The target is Head-tail adaptor protein.

Target sequence: MIISRLNNRITFFSLAPSVNDDGVPIENVRTDEYSCWAEIAKSTNKEFKEVTKETTDFYIRYRQNKLVDQIWKIDFDGRIYEIVQVEEDFLNHDLTKIKGVLVK

Starting antibody Fv, the first baseline, with each chain numbered sequentially from its first residue: VH: EVQLVESGGGVVQPGRSLRLSCAASGFTFSDYFMHWVRQAPGKGPEWVAVIASDGKNSHSADSVKGRFTISRDNSFNTLYLQMNSLGPEDTAVYYCAREDYSETLYDSGIPLGFWGQGTLVTVSS VL: QSVLTQPPSVSGAPGQRVTISCTGSSSVNLEDNYVHWYQQLPGRAPKLLIFDDNKRPSGVPDRFSGSKSGTSASLAITGLQTEDEAYYYCQSVDDNDDVAVFGGGTKVTVL

Predicted structure:
Amino acid sequence: MIISRLNNRITFFSLAPSVNDDGVPIENVRTDEYSCWAEIAKSTNKEFKEVTKETTDFYIRYRQNKLVDQIWKIDFDGRIYEIVQVEEDFLNHDLTKIKGVLVK
Amino acid sequence: EVQLVESGGGVVQPGRSLRLSCAASGFTFSDYFMHWVRQAPGKGPEWVAVIASDGKNSHSADSVKGRFTISRDNSFNTLYLQMNSLGPEDTAVYYCAREDYSETLYDSGIPLGFWGQGTLVTVSS
Amino acid sequence: QSVLTQPPSVSGAPGQRVTISCTGSSSVNLEDNYVHWYQQLPGRAPKLLIFDDNKRPSGVPDRFSGSKSGTSASLAITGLQTEDEAYYYCQSVDDNDDVAVFGGGTKVTVL
Repeated sequence: MIISRLNNRITFFSLAPSVNDDGVPIENVRTDEYSCWAEIAKSTNKEFKEVTKETTDFYIRYRQNKLVDQIWKIDFDGRIYEIVQVEEDFLNHDLTKIKGVLVK
Repeated sequence: EVQLVESGGGVVQPGRSLRLSCAASGFTFSDYFMHWVRQAPGKGPEWVAVIASDGKNSHSADSVKGRFTISRDNSFNTLYLQMNSLGPEDTAVYYCAREDYSETLYDSGIPLGFWGQGTLVTVSS
Repeated sequence: QSVLTQPPSVSGAPGQRVTISCTGSSSVNLEDNYVHWYQQLPGRAPKLLIFDDNKRPSGVPDRFSGSKSGTSASLAITGLQTEDEAYYYCQSVDDNDDVAVFGGGTKVTVL
């Protein structure tokens, strides 16, 4: 039962530059874009040659109207990941695979 | 035969707490996402919360976030809803429901295939 | 106010066809999300009647059917019978939070 394995809650978000009421730059503003259930697995991404960083695979439901933007970040329980790859299943409409790198 | 039986409803004063239970039988409870859905008198159903099959992660409606906590005990086939800081707006029949799986992952709509008969919660002074 | 809009009531004579509409909103786009339908008899819990837009669970007669076009879904009841008098609710998913959202319901009256 593939949906029953999507046991984790994640949020995709974006960051945008912002200013205060006086026009002075402040920290980027976070906008939450989409929250869903995911299966999470660790992996080593060989596509990052010469780098031994752990990557994390996120599997979510494919939704043709909710395509994941690679410039988004993932918040999983307070852990922030940068998206390095998105694989949409346009043929079978099964799972979307997102590869992320933890940003401490 | 799938059965879901809610209990723990009653009349309480505003600001008090209640804990609802839902006893499940007739299926492998730990394979399914479980939901609480409530229905105020004369109104349509309102989704309240969902908990993943292993019980480790949950999500709640904004209207109850921070006040209600869904949980489950897979060894006793029981779903729970802890309701704190109850107000009159929480008066409703509370149902537990089992999320049935779509035949495809494409465009899932969270089909709730089995419901209990509900337990009434009334919040009044 | 419900995020999914249904007419408050529809009626028909025995043997007739009735339809119940369900219209999405900016936060619930029915074109891209499955729609489910529930029947609620007086004093009873809702019961899943149609799932994944147009599929029937075991035990649901084929005179109940669902369809979807654009941002609108429809439940049709043909050969209307007196036991079909009930409330009917559509349900789908919020586009941004992947959670269940219900319509306000439609009472079907059999004349």

All structures and binding outcomes below are computed estimates, and only experiments could confirm them.

## Design 1: VH F33M with VH A52G

On the matter of F33M together with A52G, binding is predicted to be unaffected. The baseline stays as it was.

F33 sits in CDR-H1 and lies against target S4 and W37. M33 keeps W37 but trades S4 for target I3. A52, in CDR-H2, rests on target N7 and W37; G52, with no side chain, only comes near them. Close by, VH S53 gains contact with S4 and a backbone H-bond to N7, while VH Y101 loses S4 and VH L105 loses I2 and D94. A plausible reading is that these gains and losses offset each other. Because the substitutions come together, neither effect can be separated.

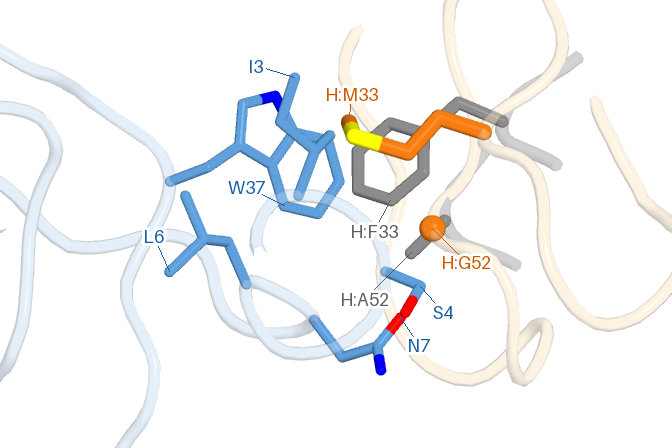
VH F33M and A52G, with the old side chains in gray, the new ones in orange and target residues I3, S4, L6, N7 and W37 in blue. Here and below, any dashes link polar atoms that lie close in one sampled model; some don't hold up in repeat predictions, and the text doesn't count them.

## Design 2: VH A52M

Annotation for A52M: predicted affinity-reducing, by a large margin. The baseline keeps A52.

The small A52 side chain touches target N7 and W37. M52 is hydrophobic too, but much longer, and the model cannot place it with confidence, so no contact can be credited to it. The likely problem is size: the space between CDR-H2 and this part of the target appears too tight for a long side chain.

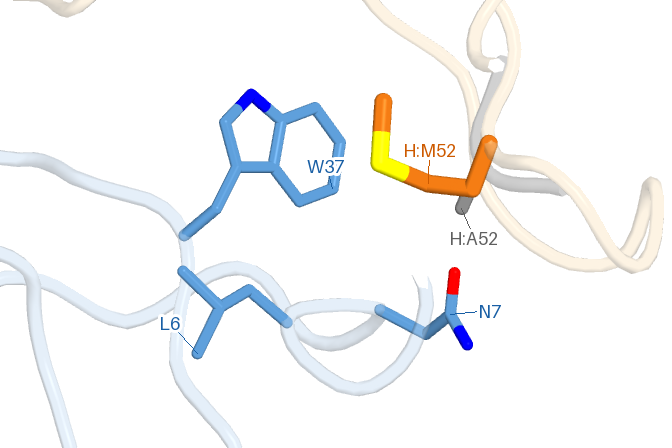
VH A52M beside target residues L6, N7 and W37.

## Design 3: VH G109Y

Outcome of G109Y: predicted to stabilize the complex with the target, a plain improvement. This design becomes the new baseline, so Y109 is carried forward.

G109 is in CDR-H3 and has no steady contact with the target. Y109 lies across target R61 and R63. Around it, VH S108 exchanges its side-chain H-bond and packing at R61 for a backbone H-bond to the same residue, and VH L105 lets go of I2. The gain probably comes from the broad aromatic ring, which can cover the long arginine side chains where glycine offers nothing.

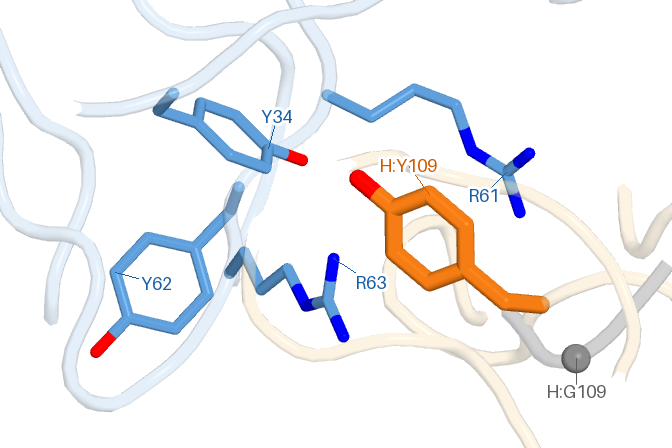
VH G109Y beside target residues Y34, R61, Y62 and R63.

## Design 4: VH D54N

When D54N is applied, contact with the target should persist unchanged. The baseline keeps D54.

D54, in CDR-H2, rests against target N7. N54 does the same and adds a backbone H-bond to N7. The substitution removes a negative charge while keeping nearly the same size. Since N7 is itself uncharged, the charge probably matters little here, and the extra H-bond brings no visible benefit.

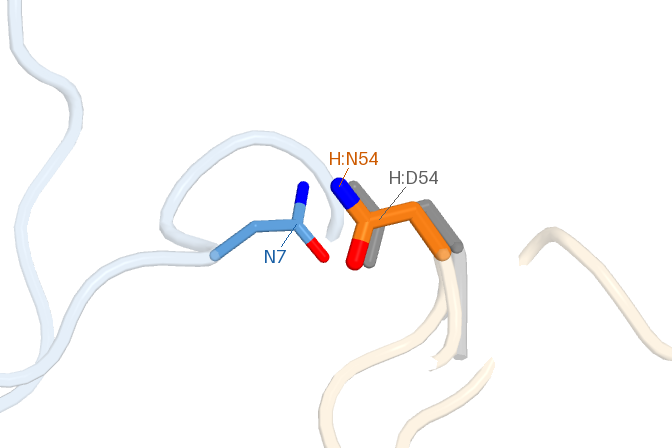
VH D54N beside target residue N7.

## Design 5: VH S58N

In the S58N variant, the bond with the target is predicted to be as strong as in the baseline, which does not change.

S58 lies in CDR-H2, close to target W37 but without firm contact. N58 is larger and still polar, yet its position relative to W37 is just as loose. The one recorded gain is on the other chain, where VL D95 forms a backbone H-bond to target R63. A side chain that makes no real contact before or after the change would be expected to have little influence.

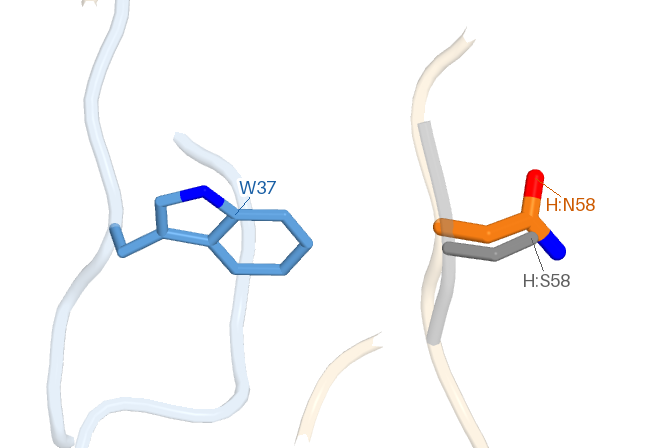
VH S58N beside target residue W37.

## Design 6: VL D98I

On the matter of D98I, binding is predicted to suffer, plainly though not drastically. The baseline keeps D98.

D98 is in CDR-L3, near target Y34, S35, C36 and R63. I98 turns to target R9 and W37 and makes firmer contact there. VL D32 and N96 also gain H-bonds, but on the heavy chain F33 loses S4, N57 loses its H-bond to N8, and H59 loses R9. One likely cost is the negative charge itself, which suits a surface containing R9 and R63; isoleucine cannot replace it.

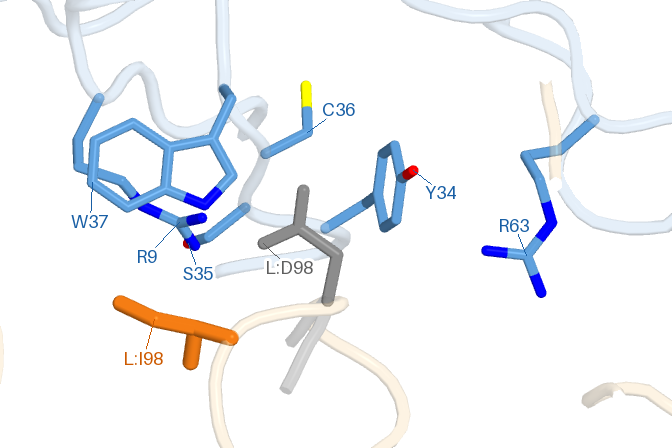
VL D98I beside target residues R9, Y34, S35, C36, W37 and R63.

## Design 7: VH A52H

Annotation for A52H: predicted affinity-reducing, again by a large margin. A52 stays in the baseline.

This is the CDR-H2 position where methionine was tried in Design 2. A52 touches target N7 and W37, whereas the model finds no reliable placement for H52. Histidine is polar and aromatic and methionine is neither, but both are far bulkier than alanine. Size therefore remains the simplest inference for both results.

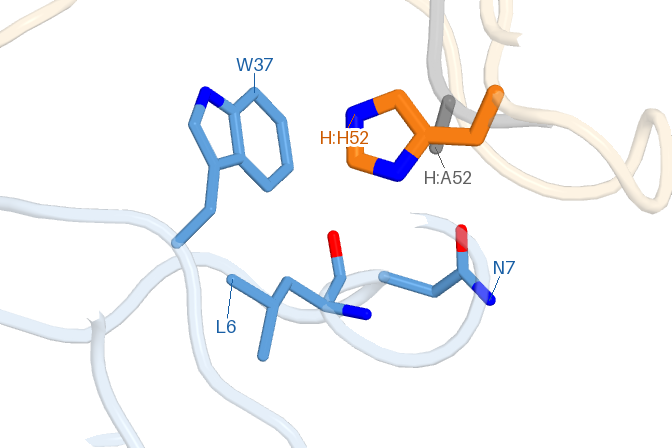
VH A52H beside target residues L6, N7 and W37.

## Design 8: VH F33I with VL V93I

Outcome of F33I together with V93I: predicted to destabilize the complex with the target, and strongly. The baseline is kept.

F33, in CDR-H1, contacts target S4 and W37. V93, in CDR-L3, is merely close to target R63. In the new design neither isoleucine has a dependable modelled position. Both substitutions keep the side chains hydrophobic, so polarity does not account for the drop. The contacts do not explain it further, and the pair cannot show which change is responsible.

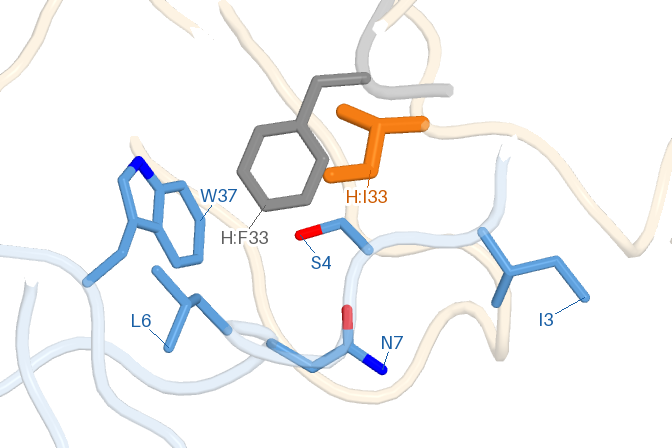
VH F33I beside target residues I3, S4, L6, N7 and W37.

## Design 9: VL D97T

When D97T is applied, contact with the target should weaken, to a plain degree. The baseline retains D97.

D97 lies in CDR-L3, near target R9 and S35. T97 makes a backbone H-bond to R9, but it no longer has a negative charge to offer that arginine. On the heavy chain, F33 also loses its contact with S4. The lost charge is the likelier reason for the decline, since the new H-bond does not make up the difference.

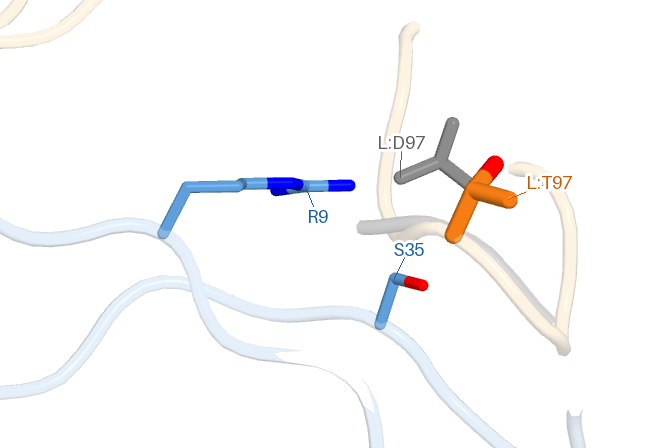
VL D97T beside target residues R9 and S35.

## Design 10: VL D95I

In the D95I variant, the bond with the target is predicted to be weaker than in the baseline, which therefore keeps D95.

D95, another CDR-L3 residue, sits near target Y34, R63 and K66 without gripping any of them. I95 settles against N65 and K66, so it actually gains contact. Meanwhile VL N33 loses its H-bond to R63. A hydrophobic side chain is probably a poor exchange for an acidic one beside the positively charged R63 and K66.

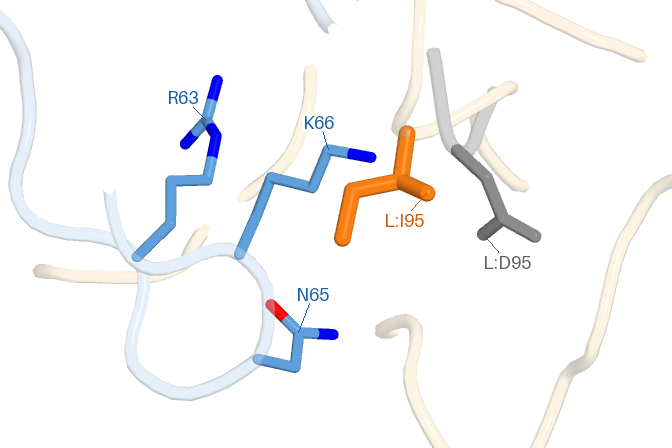
VL D95I beside target residues R63, N65 and K66.

## Design 11: VL N96L

On the matter of N96L, binding is predicted to be unaffected. N96 remains in the baseline.

N96 is in CDR-L3. Its backbone pairs with the backbone of target S35, and its side chain H-bonds to target K66. L96 preserves the backbone pairing, gives up K66 and lies against target E33 instead. The retained pairing, which does not depend on the side chain, may be why the substitution is tolerated.

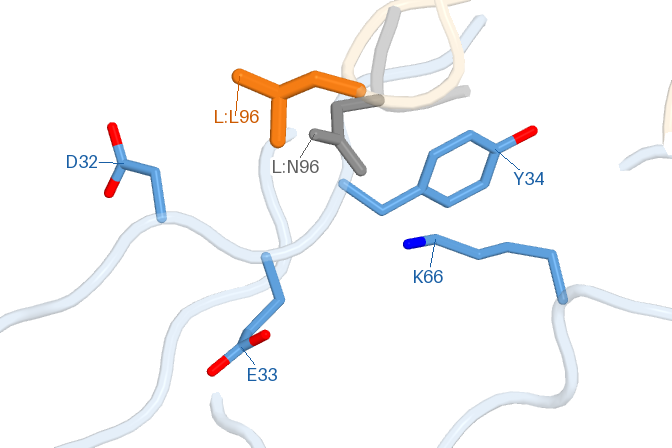
VL N96L beside target residues D32, E33, Y34 and K66.

## Design 12: VH D31M with VL D95K

Annotation for D31M together with D95K: predicted affinity-reducing, by a plain amount. Neither substitution enters the baseline.

D31, in CDR-H1, is loosely placed near target S4; M31 is equally loose near M1 and S4. In CDR-L3, D95 lies close to target Y34, R63 and K66, while K95 stays near only Y34 and K66. Lysine puts a positive charge where the target is already positive, so repulsion is a reasonable suspicion. The pairing leaves the share of each substitution unknown.

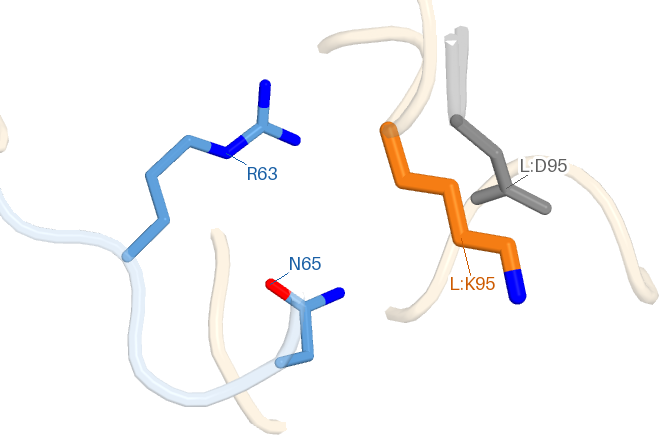
VL D95K beside target residues R63 and N65.

## Design 13: VH V50I

Outcome of V50I: predicted to leave the complex with the target unchanged. The baseline keeps V50.

V50 is in CDR-H2, close to target W37 but not firmly against it. I50, slightly larger and just as hydrophobic, does reach W37. The chemistry is compatible with the tryptophan, but the added contact is probably too small to shift the prediction.

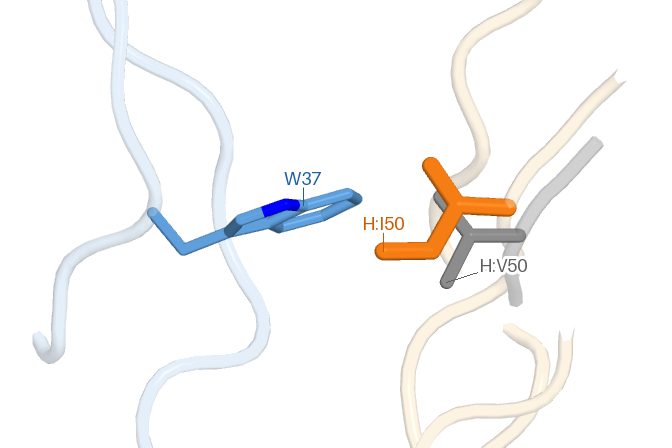
VH V50I beside target residue W37.

## Design 14: VH Y109E

When Y109E is applied, contact with the target should weaken, again to a plain degree. Y109 stays.

This revisits the CDR-H3 position filled in Design 3. Y109 lies against both target R61 and R63. E109 forms a salt bridge with R63 but has no recorded contact with R61. Opposite charge alone seems not to replace the wide surface of the aromatic ring, which serves both arginines at once.

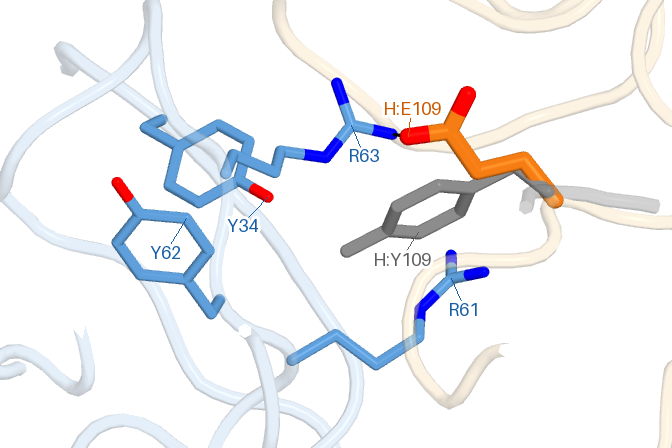
VH Y109E beside target residues Y34, R61, Y62 and R63.

## Design 15: VH A52P with VH Y106R

In the variant with A52P and Y106R, the bond with the target is predicted to be plainly stronger than in the baseline. It becomes the new baseline, and both substitutions are carried forward.

P52, in CDR-H2, keeps the contacts of A52 with target N7 and W37. In CDR-H3, Y106 rests on target I3, D94 and L95. R106 gives these up for a salt bridge with D94 and a side-chain H-bond to the backbone of N92, while its own backbone H-bond to R61 persists. VH F33 moves from S4 to I3 and L6, VH V50 now meets W37, and VH S53 loses its H-bond to the backbone of S4. Arginine's positive charge suits the acidic D94, but the design does not separate its effect from that of proline.

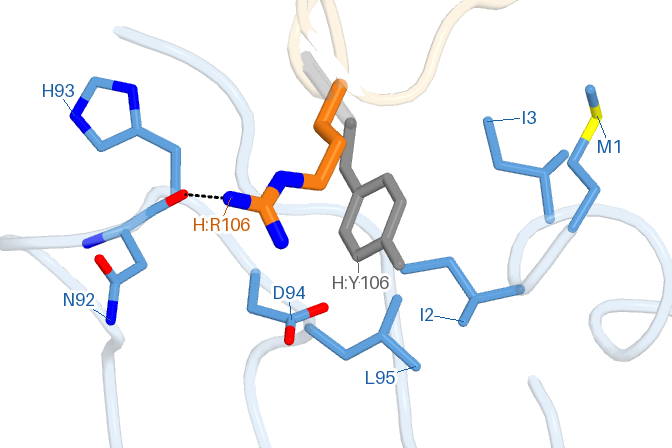
VH Y106R beside target residues M1, I2, I3, N92, H93, D94 and L95.

## Design 16: VH D31E

On the matter of D31E, binding is predicted to be unaffected. D31 remains in the baseline.

D31 and E31 both hover near target M1 and S4 in CDR-H1 without a firm hold. The substitution lengthens the side chain and keeps its negative charge, but neither neighbor carries an opposite side-chain charge for it to pair with. VH Y32 loses its contact with M1, apparently at no clear cost.

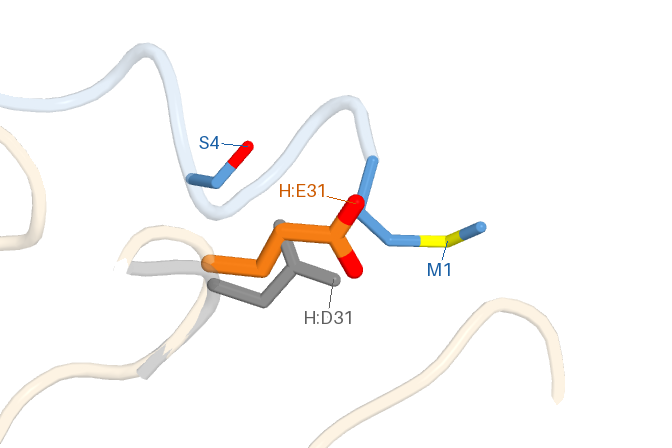
VH D31E beside target residues M1 and S4.

## Design 17: VL D94E

Annotation for D94E: predicted affinity-enhancing, by a plain amount. This design replaces the baseline, with E94 carried forward.

D94 is in CDR-L3 and holds target R63 through a backbone H-bond. E94 holds it in the same way, and its longer side chain has no recorded contact of its own. VL D97 gains a backbone H-bond to R63, while VH Y32 loses M1. The negative charge is conserved, and the contacts do not clearly explain the improvement.

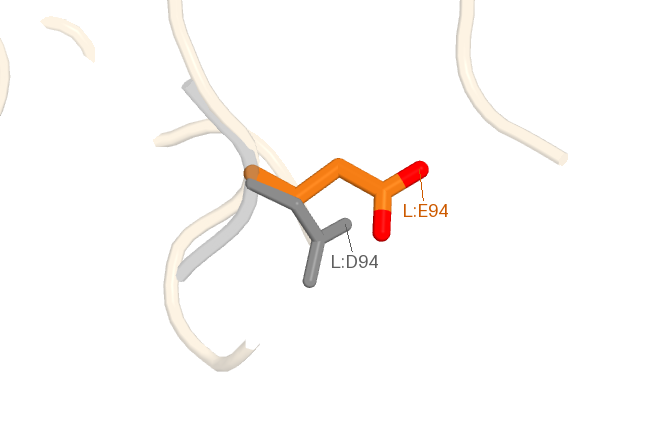
VL D94E, with no target residue close enough to be drawn.

## Best design

The best design overall is the one from Design 17. It combines VH A52P, Y106R and G109Y with VL D94E, and is predicted to bind far more strongly than the starting antibody. Confidence in its modelled interface is only moderate.

Best sequence: VH: EVQLVESGGGVVQPGRSLRLSCAASGFTFSDYFMHWVRQAPGKGPEWVAVIPSDGKNSHSADSVKGRFTISRDNSFNTLYLQMNSLGPEDTAVYYCAREDYSETLRDSYIPLGFWGQGTLVTVSS VL: QSVLTQPPSVSGAPGQRVTISCTGSSSVNLEDNYVHWYQQLPGRAPKLLIFDDNKRPSGVPDRFSGSKSGTSASLAITGLQTEDEAYYYCQSVEDNDDVAVFGGGTKVTVL

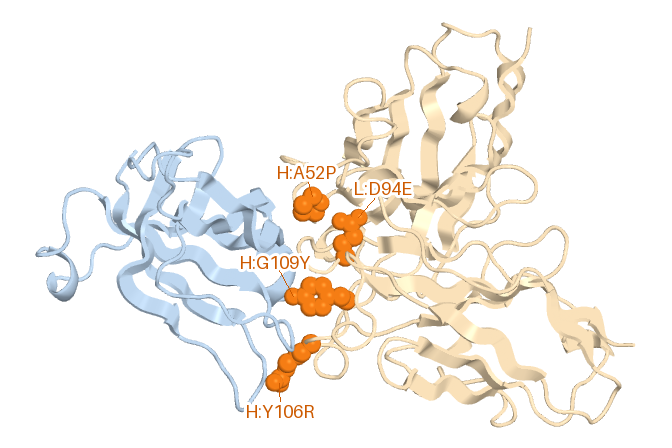
The whole final complex, with the target in pale blue, the binder in pale orange and the side chains that differ from the start as orange spheres.

## What this target wants from a binder

The predictions favor an aromatic side chain at VH 109, where tyrosine covers target R61 and R63. Both glycine and glutamate do worse there, so filling the space matters, and charge alone is not enough.

At VH 52, beside target N7 and W37, they favor something compact. Methionine and histidine are both strongly disfavored. Proline appears in an improved design, but alongside Y106R, so its own contribution is unproven. The same doubt applies to arginine at VH 106, though its salt bridge with target D94 makes chemical sense.

In CDR-L3, the predictions favor keeping acidic residues at VL 95, 97 and 98, near target R9, R63 and K66. Isoleucine at 95 or 98 and threonine at 97 all weaken the modelled binding, and lysine at 95 belongs to a weaker pair. Glutamate at VL 94 is preferred to aspartate, for reasons the contacts leave open.

VH F33 is best left alone: it meets target I3, L6 and W37 in the final model. Methionine there is tolerated alongside A52G, while isoleucine appears in a much weaker pair. VH 50, 54 and 58 and VL 96 each accept the single substitution tried without a predicted change, as VH 31 does with glutamate, so they offer less leverage. Above all, the predictions advise against bulk at VH 52 and against giving up negative charge in CDR-L3 beside the target's basic residues.